# Designing an antibody against ComEA

The target is competence protein ComEA from Gammaproteobacteria: MKKIFFLSALFSLNAWAAPVNINTADAQTISESLKGIGLKKAEAIIKYRTEQGAFKSLDDLTHVSGIGPKTVEANKADILFSTPGKK

The starting binder is an antibody Fv: VH: EVQLQQSGTVLARPGASVKMSCKASGYIFEFSSIHWVKQRPGQGLEWIGTIYPYNGVASYNQKFKGKAKLTAVTSASTAYMEVSSLTNEDSAVYYCTRLGSPKHRYTSYWGQGTSVTVSS VL: DVLMTQTPLSLPVSLGDQASISCRSSQSLVNSGGITYLEWYLQKPGQSPKLLIYKASNRSSGVPDRFSGSGSGTDFTLKISRVEAEDLGVYYCFQDYKGYTFGGGTKLEIK

Folding the sequences together gives this model.
């Protein structure tokens, strides 16, 4: 059973995973939260943010090896750059 | 190719509100955040806030919370800023900007600015 | 909040001089991975700002090599090895590590 993140009232409940903060989450959390991003791609995300700095946009993610615009588009609803309720 | 086209000059009275626009072209609008920057005449740059068009989340400089409101309409590729309860201190040029790309040859893109003059 | 302090406020030069502009942050701008979140912008008269330097020392696309950025932690410097007329305007340092903050600006102008 899955629930809608933030109780969005207008579409089906398919997952209970919260959107992931791409700048703080570990590789396991990223891979479990984002479609088409397995552990190897999640590790590439962490390597990129360590070497190039924090992601500041969805476009920044398209520069990670193995992650293109279609993968980012498919996951945009589940990606955050900061935690809600914080600056 | 990337362009941010801002709405025109506004003359306003104290206590009113103004809503200005920033229309984006040349890129996938939802893939970049839009920042807003204030510059009073003869003064420096002051960051107001950012809007993430893909999910509508905004964050603000504490100084501008309650003063500025950031929104975006993805179907129109347009970001908006509303400045409320205008005073003379709100007379400024307001820029929208993509503050840069993380890739090789990092580049920023800025709108031309919207001038707001508040006078009695 | 991170405060950004630039000096000098005004820097008069002759064409061909070396110019040096200082920026100090109230907190370190370096993350645990060694990335420095410090940028420099130039605003020429009547124009929107343009990015010159990112990550403290990397030149943006199209920026001449007479511009160099240096520093780490809280103390940063922008140098122009030989000032040209097109370099005149106001220079801003900017941090995007914790929030977003511009420095107060340094006006580069002819003596």

Heavy- and light-chain residues carry the prefixes H: and L:, target residues carry none, and numbering runs sequentially along each chain.

The site spans helices and loops. It includes hydrophobic L58, P69, V72 and F81, acidic D59, D60 and E73, basic K56 and K76, and accessible backbone around Q52 to A54. All structures and binding effects here are predicted by computation, with no experimental measurement.

## H:Y52W and L:G33N

What happens when CDR-H2 and CDR-L1 each receive a larger residue? The mutant outperforms the starting design in silico, and both substitutions are kept. H:W52 preserves the tyrosine's contact with F81 and adds a hydrogen bond to the K56 backbone. L:N33 rests against T50, which glycine only grazed. Either could account for the gain.

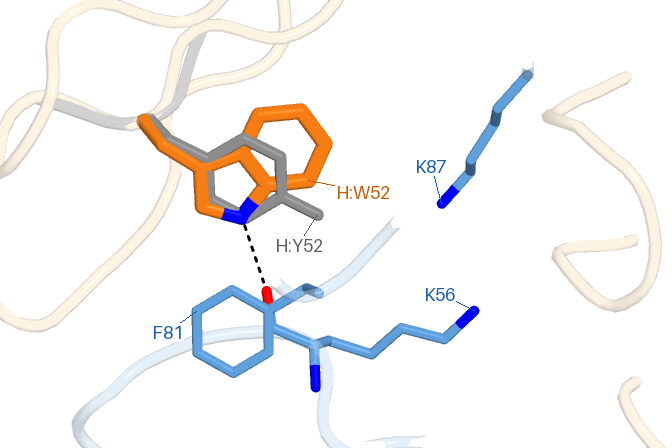
H:Y52W near K56, F81 and K87, with the old side chain gray, the new one orange and target residues blue. Throughout, dashed lines are the polar contacts of just the one model drawn; a bond that most other predictions lack is treated as absent in the text.

## H:F31W and H:K103N

How does a bigger CDR-H1 ring fare alongside a CDR-H3 amide? It is inferior by the score to the best design so far. H:W31 retains most of phenylalanine's contacts and hydrogen-bonds to E73, while H:N103 trades a backbone hydrogen bond to H63 for a bond to Y48. These contacts do not explain the decline.

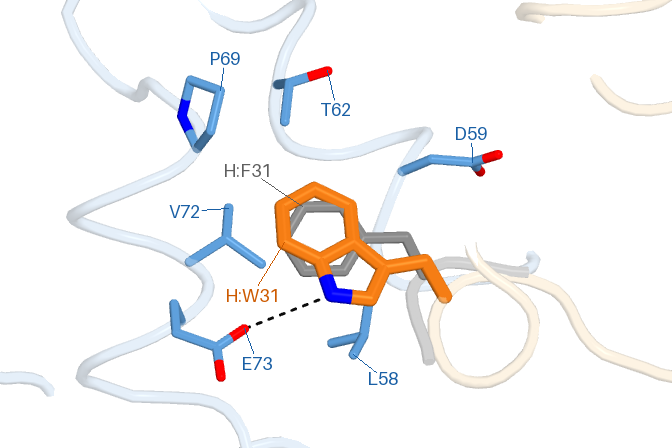
H:F31W among L58, D59, T62, P69, V72 and E73.

## H:A58T

Does threonine in place of a CDR-H2 alanine matter? The mutant is superior by the score, so H:T58 stays. Neither residue contacts the target steadily. A salt bridge between L:D96 and K56 reappears, but it also did in the previous mutant, leaving the cause unclear.

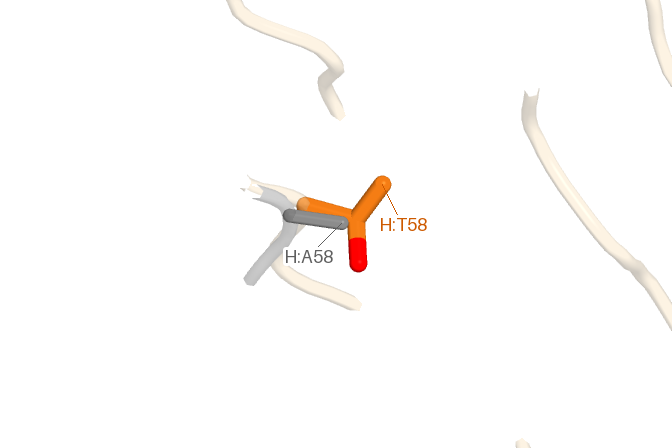
H:A58T, with no target residue close enough to draw.

## H:Y54K and L:Y37H

What if tyrosines in CDR-H2 and CDR-L1 become lysine and histidine? The mutant underperforms severely in silico and cannot be placed reliably on the target. H:Y54 lay against L58, K76 and F81 and hydrogen-bonded to the I79 backbone, while L:Y37 bonded to the A54 backbone. Lysine probably suits a greasy patch beside K76 poorly, though either substitution could be responsible.

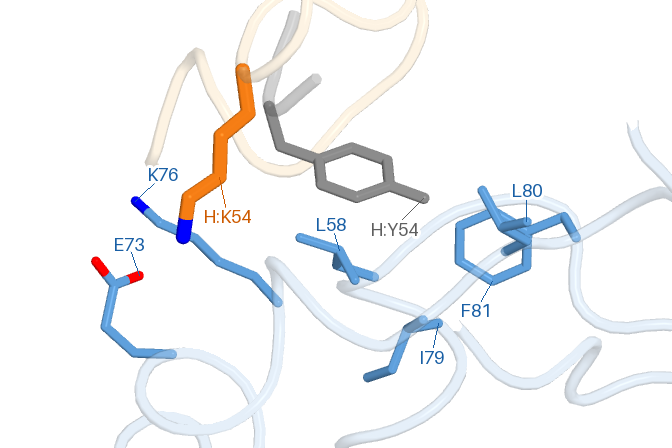
H:Y54K laid onto the earlier pose, near L58, K76, I79 and F81.

## H:E30G and H:Y106P

What do glycine in CDR-H1 and proline in CDR-H3 bring? The result is far inferior by the score, with no dependable binding geometry. H:E30 had formed a salt bridge with K76, whereas H:Y106 only brushed Q52. Losing that bridge may matter, and both new residues can also alter loop shape.

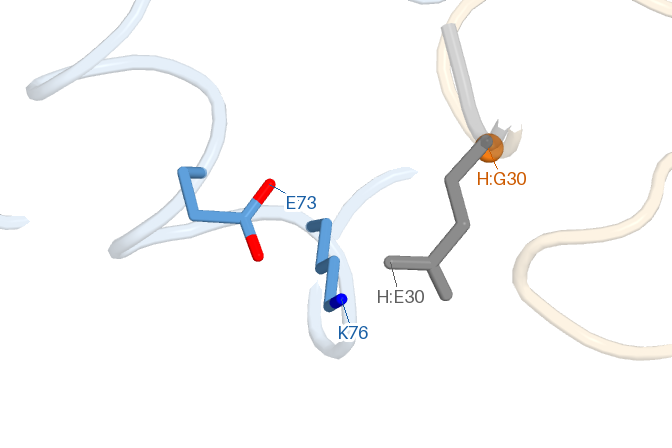
H:E30G beside E73 and K76.

## H:F31L

How does leucine compare with phenylalanine in CDR-H1? It underperforms by a wide margin in silico. The backbone hydrogen bonds to S57, L58 and D59 survive, but packing against T62, P69, V72 and E73 disappears. Leucine is hydrophobic too, yet apparently too small to cover the surface that the ring spans.

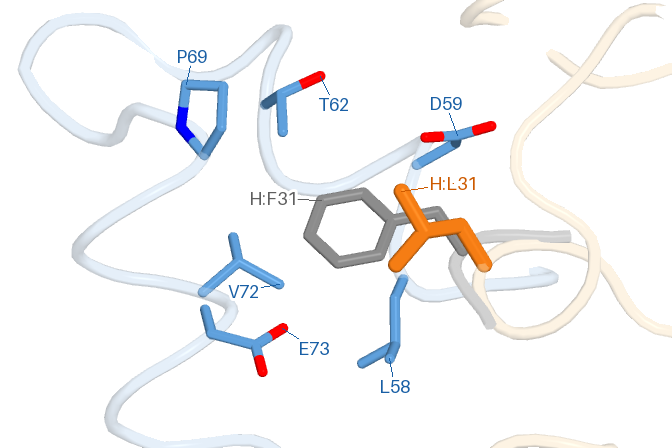
H:F31L among L58, D59, T62, P69, V72 and E73.

## H:P102N, H:Y106R and L:Y37F

What follows when CDR-H3 becomes more polar and CDR-L1 sheds a hydroxyl? The mutant is inferior by the score, and its pose shifts. H:N102 exchanges proline's packing against D60 and H63 for hydrogen bonds to the G53 and A54 backbone. H:R106 finds no steady partner, and L:F37 touches G53 but loses the bond to A54. The new bonds seemingly fail to compensate.

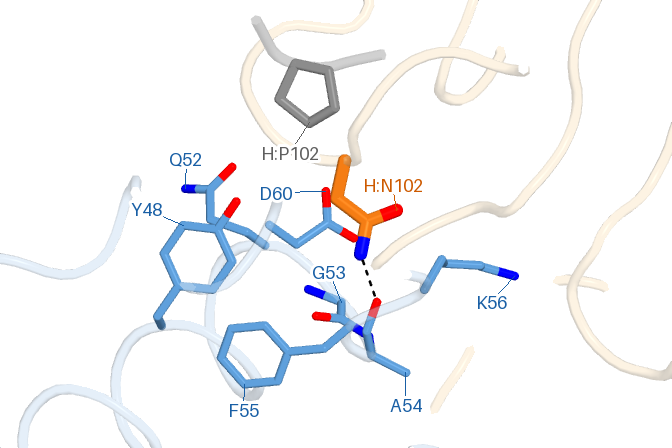
H:P102N near G53, A54, K56 and D60, with the old binder laid onto the new pose.

## H:K103S and H:Y106E

How does CDR-H3 fare with serine and glutamate? This mutant outperforms the best design so far in silico, and both substitutions carry forward. Where lysine only skimmed H63, H:S103 hydrogen-bonds to D60, bonds through its backbone to Y48, and contacts Q52. H:S101 and H:H104 also gain bonds to D60. These may outweigh placing H:E106 near the like charge of D59, though neither substitution is tested alone.

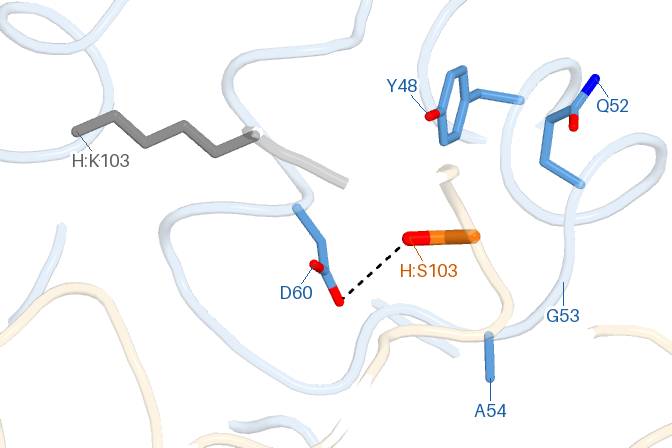
H:K103S near Y48, Q52 and D60, with the old binder laid onto the new pose.

## H:W52L

What does leucine do in place of the CDR-H2 tryptophan? It proves far inferior by the score, and its placement is uncertain. Tryptophan lay against F81 and hydrogen-bonded to the K56 backbone. Leucine has neither the broad ring nor a side-chain donor, which probably explains the drop.

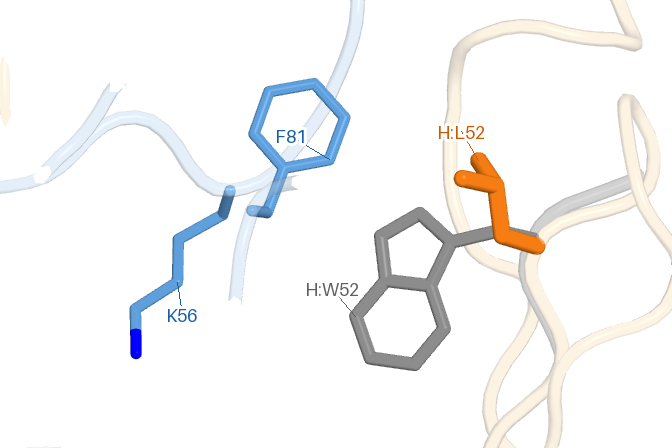
H:W52L laid onto the earlier pose, beside K56 and F81.

## H:S33A, L:L29V and L:N31D

Do modest changes in CDR-H1 and CDR-L1 register? Together they are superior by the score, and all are retained. H:A33 grazes K56 and S57 as serine did, and neither light-chain position has a steady contact before or after. Elsewhere L:Y37 gains contact with G53, while the bonds from H:S103 to Y48 and H:H104 to D60 vanish. The contacts leave this gain unexplained.

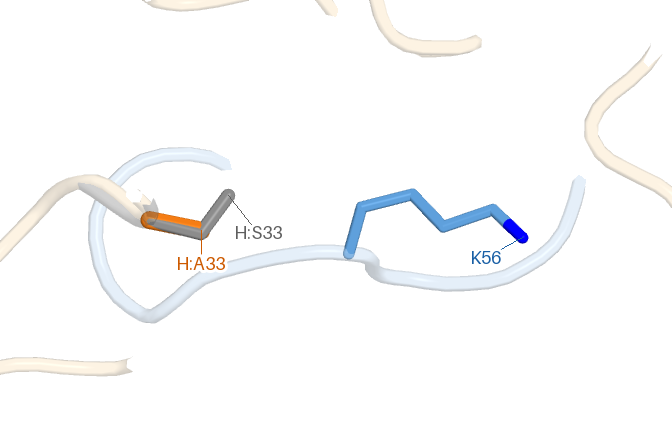
H:S33A beside K56.

## H:S103K, H:R105D and L:N33G

What if two positions revert while a CDR-H3 charge flips? The mutant underperforms in silico. H:K103 touches H63 but lacks serine's bond to D60, and H:S101 loses its own. H:D105 gives up arginine's faint contacts, and L:G33 leaves T50. New contacts, including a salt bridge from L:E39 to K56, apparently do not cover these losses.

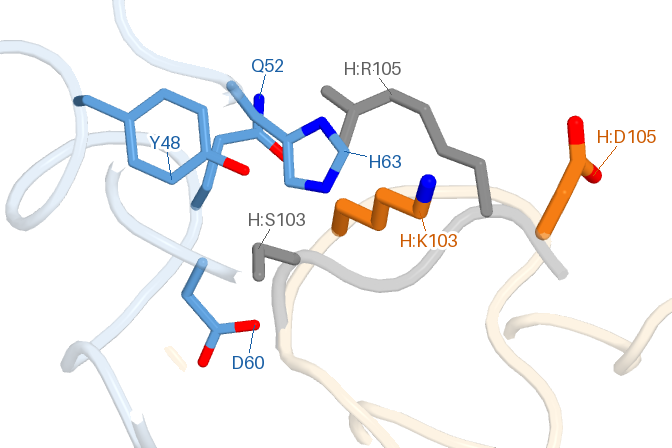
H:S103K and H:R105D near Y48, Q52, D60 and H63.

## L:G99D

What does an added acid in CDR-L3 do? The mutant is roughly level by the score and is not adopted. Glycine had no steady contact, whereas L:D99 reaches K87. That lysine ends the target chain and may be too mobile to offer much.

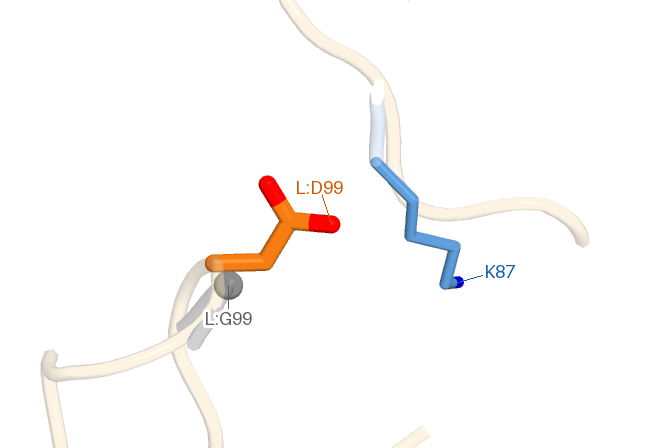
L:G99D beside K87.

## H:Y54R and L:I35K

How do positive charges in CDR-H2 and CDR-L1 fare? They underperform heavily in silico, yielding no trustworthy pose. The substitutions remove the H:Y54 ring from L58, K76 and F81, and the branched L:I35 from E51, Q52 and G53. This echoes H:Y54K, although both tests include a second substitution.

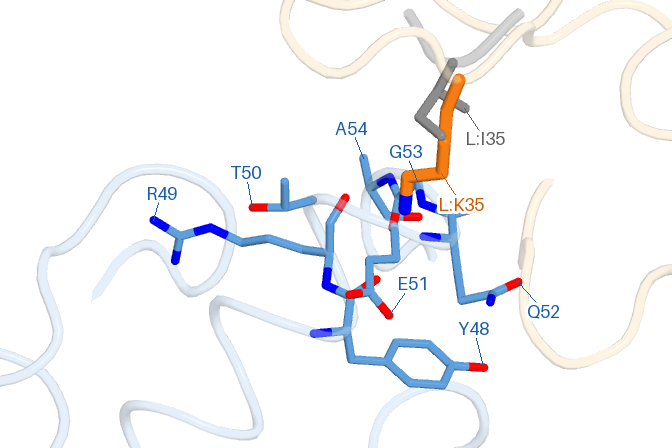
L:I35K laid onto the earlier pose, near E51, Q52 and G53.

## H:W52L and L:D96S

What happens when the CDR-H2 leucine is paired with a CDR-L3 serine? The pair is far inferior by the score, with no reliable fit. Both replaced residues hydrogen-bonded to K56, L:D96 through its backbone. H:W52L alone already caused a large drop, so little can be inferred about L:D96S.

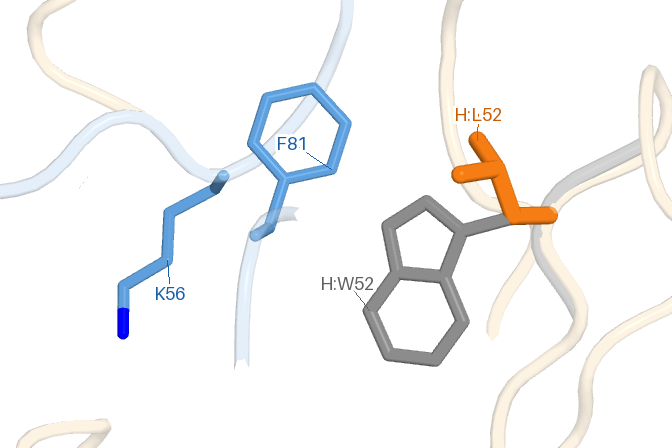
H:W52L in the double mutant, laid onto the earlier pose near K56 and F81.

## H:P53V and L:S60A

What comes of valine in CDR-H2 and alanine in CDR-L2? The mutant performs about equally in silico, and neither substitution is kept. Neither position holds a steady contact, before or after. Gains elsewhere, including a salt bridge from H:R98 to D59, may balance the lost bond from H:F31 to S57.

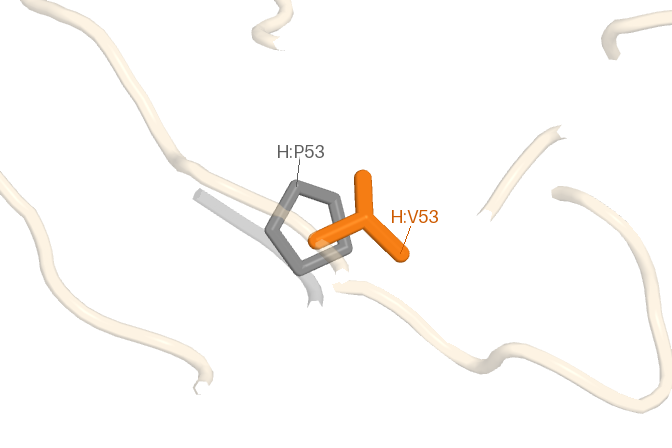
H:P53V, with no target residue close enough to draw.

## The final design and what ComEA favors

The best design overall carries H:S33A, H:Y52W, H:A58T, H:K103S, H:Y106E, L:L29V, L:N31D and L:G33N. It far outperforms the starting design in silico, and its interface is predicted with confidence.

Its sequence is: VH: EVQLQQSGTVLARPGASVKMSCKASGYIFEFSAIHWVKQRPGQGLEWIGTIWPYNGVTSYNQKFKGKAKLTAVTSASTAYMEVSSLTNEDSAVYYCTRLGSPSHRETSYWGQGTSVTVSS VL: DVLMTQTPLSLPVSLGDQASISCRSSQSVVDSNGITYLEWYLQKPGQSPKLLIYKASNRSSGVPDRFSGSGSGTDFTLKISRVEAEDLGVYYCFQDYKGYTFGGGTKLEIK

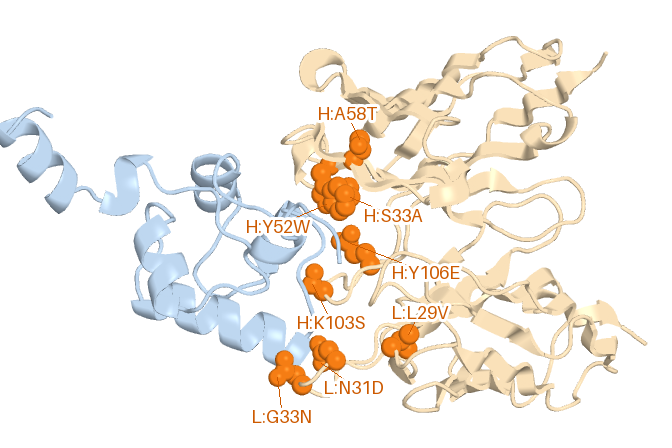
The final complex, with the target pale blue, the binder pale orange and side chains that differ from the start as orange spheres.

The predictions favor an aromatic core: H:F31 across the helical patch from L58 to E73, H:W52 between F81 and the K56 backbone, and H:Y54 against L58, K76 and F81. Single substitutions support the first two directly.

With less certainty, they favor small hydrogen-bond donors at H:S101 and H:S103 facing D60, and an acid at H:E30 facing K76. Along T50 to A54, they favor the amide of L:N33, the branched L:I35 and the hydroxyl-bearing ring of L:Y37. L:K55 and L:D96 add modelled hydrogen bonds to Q52 and K56.

For predicted binding, avoid replacing H:F31 or H:W52 with leucine, and be wary of a positive charge in place of H:Y54 or of combining H:E30G with H:Y106P. Extra contacts alone do not ensure a better prediction.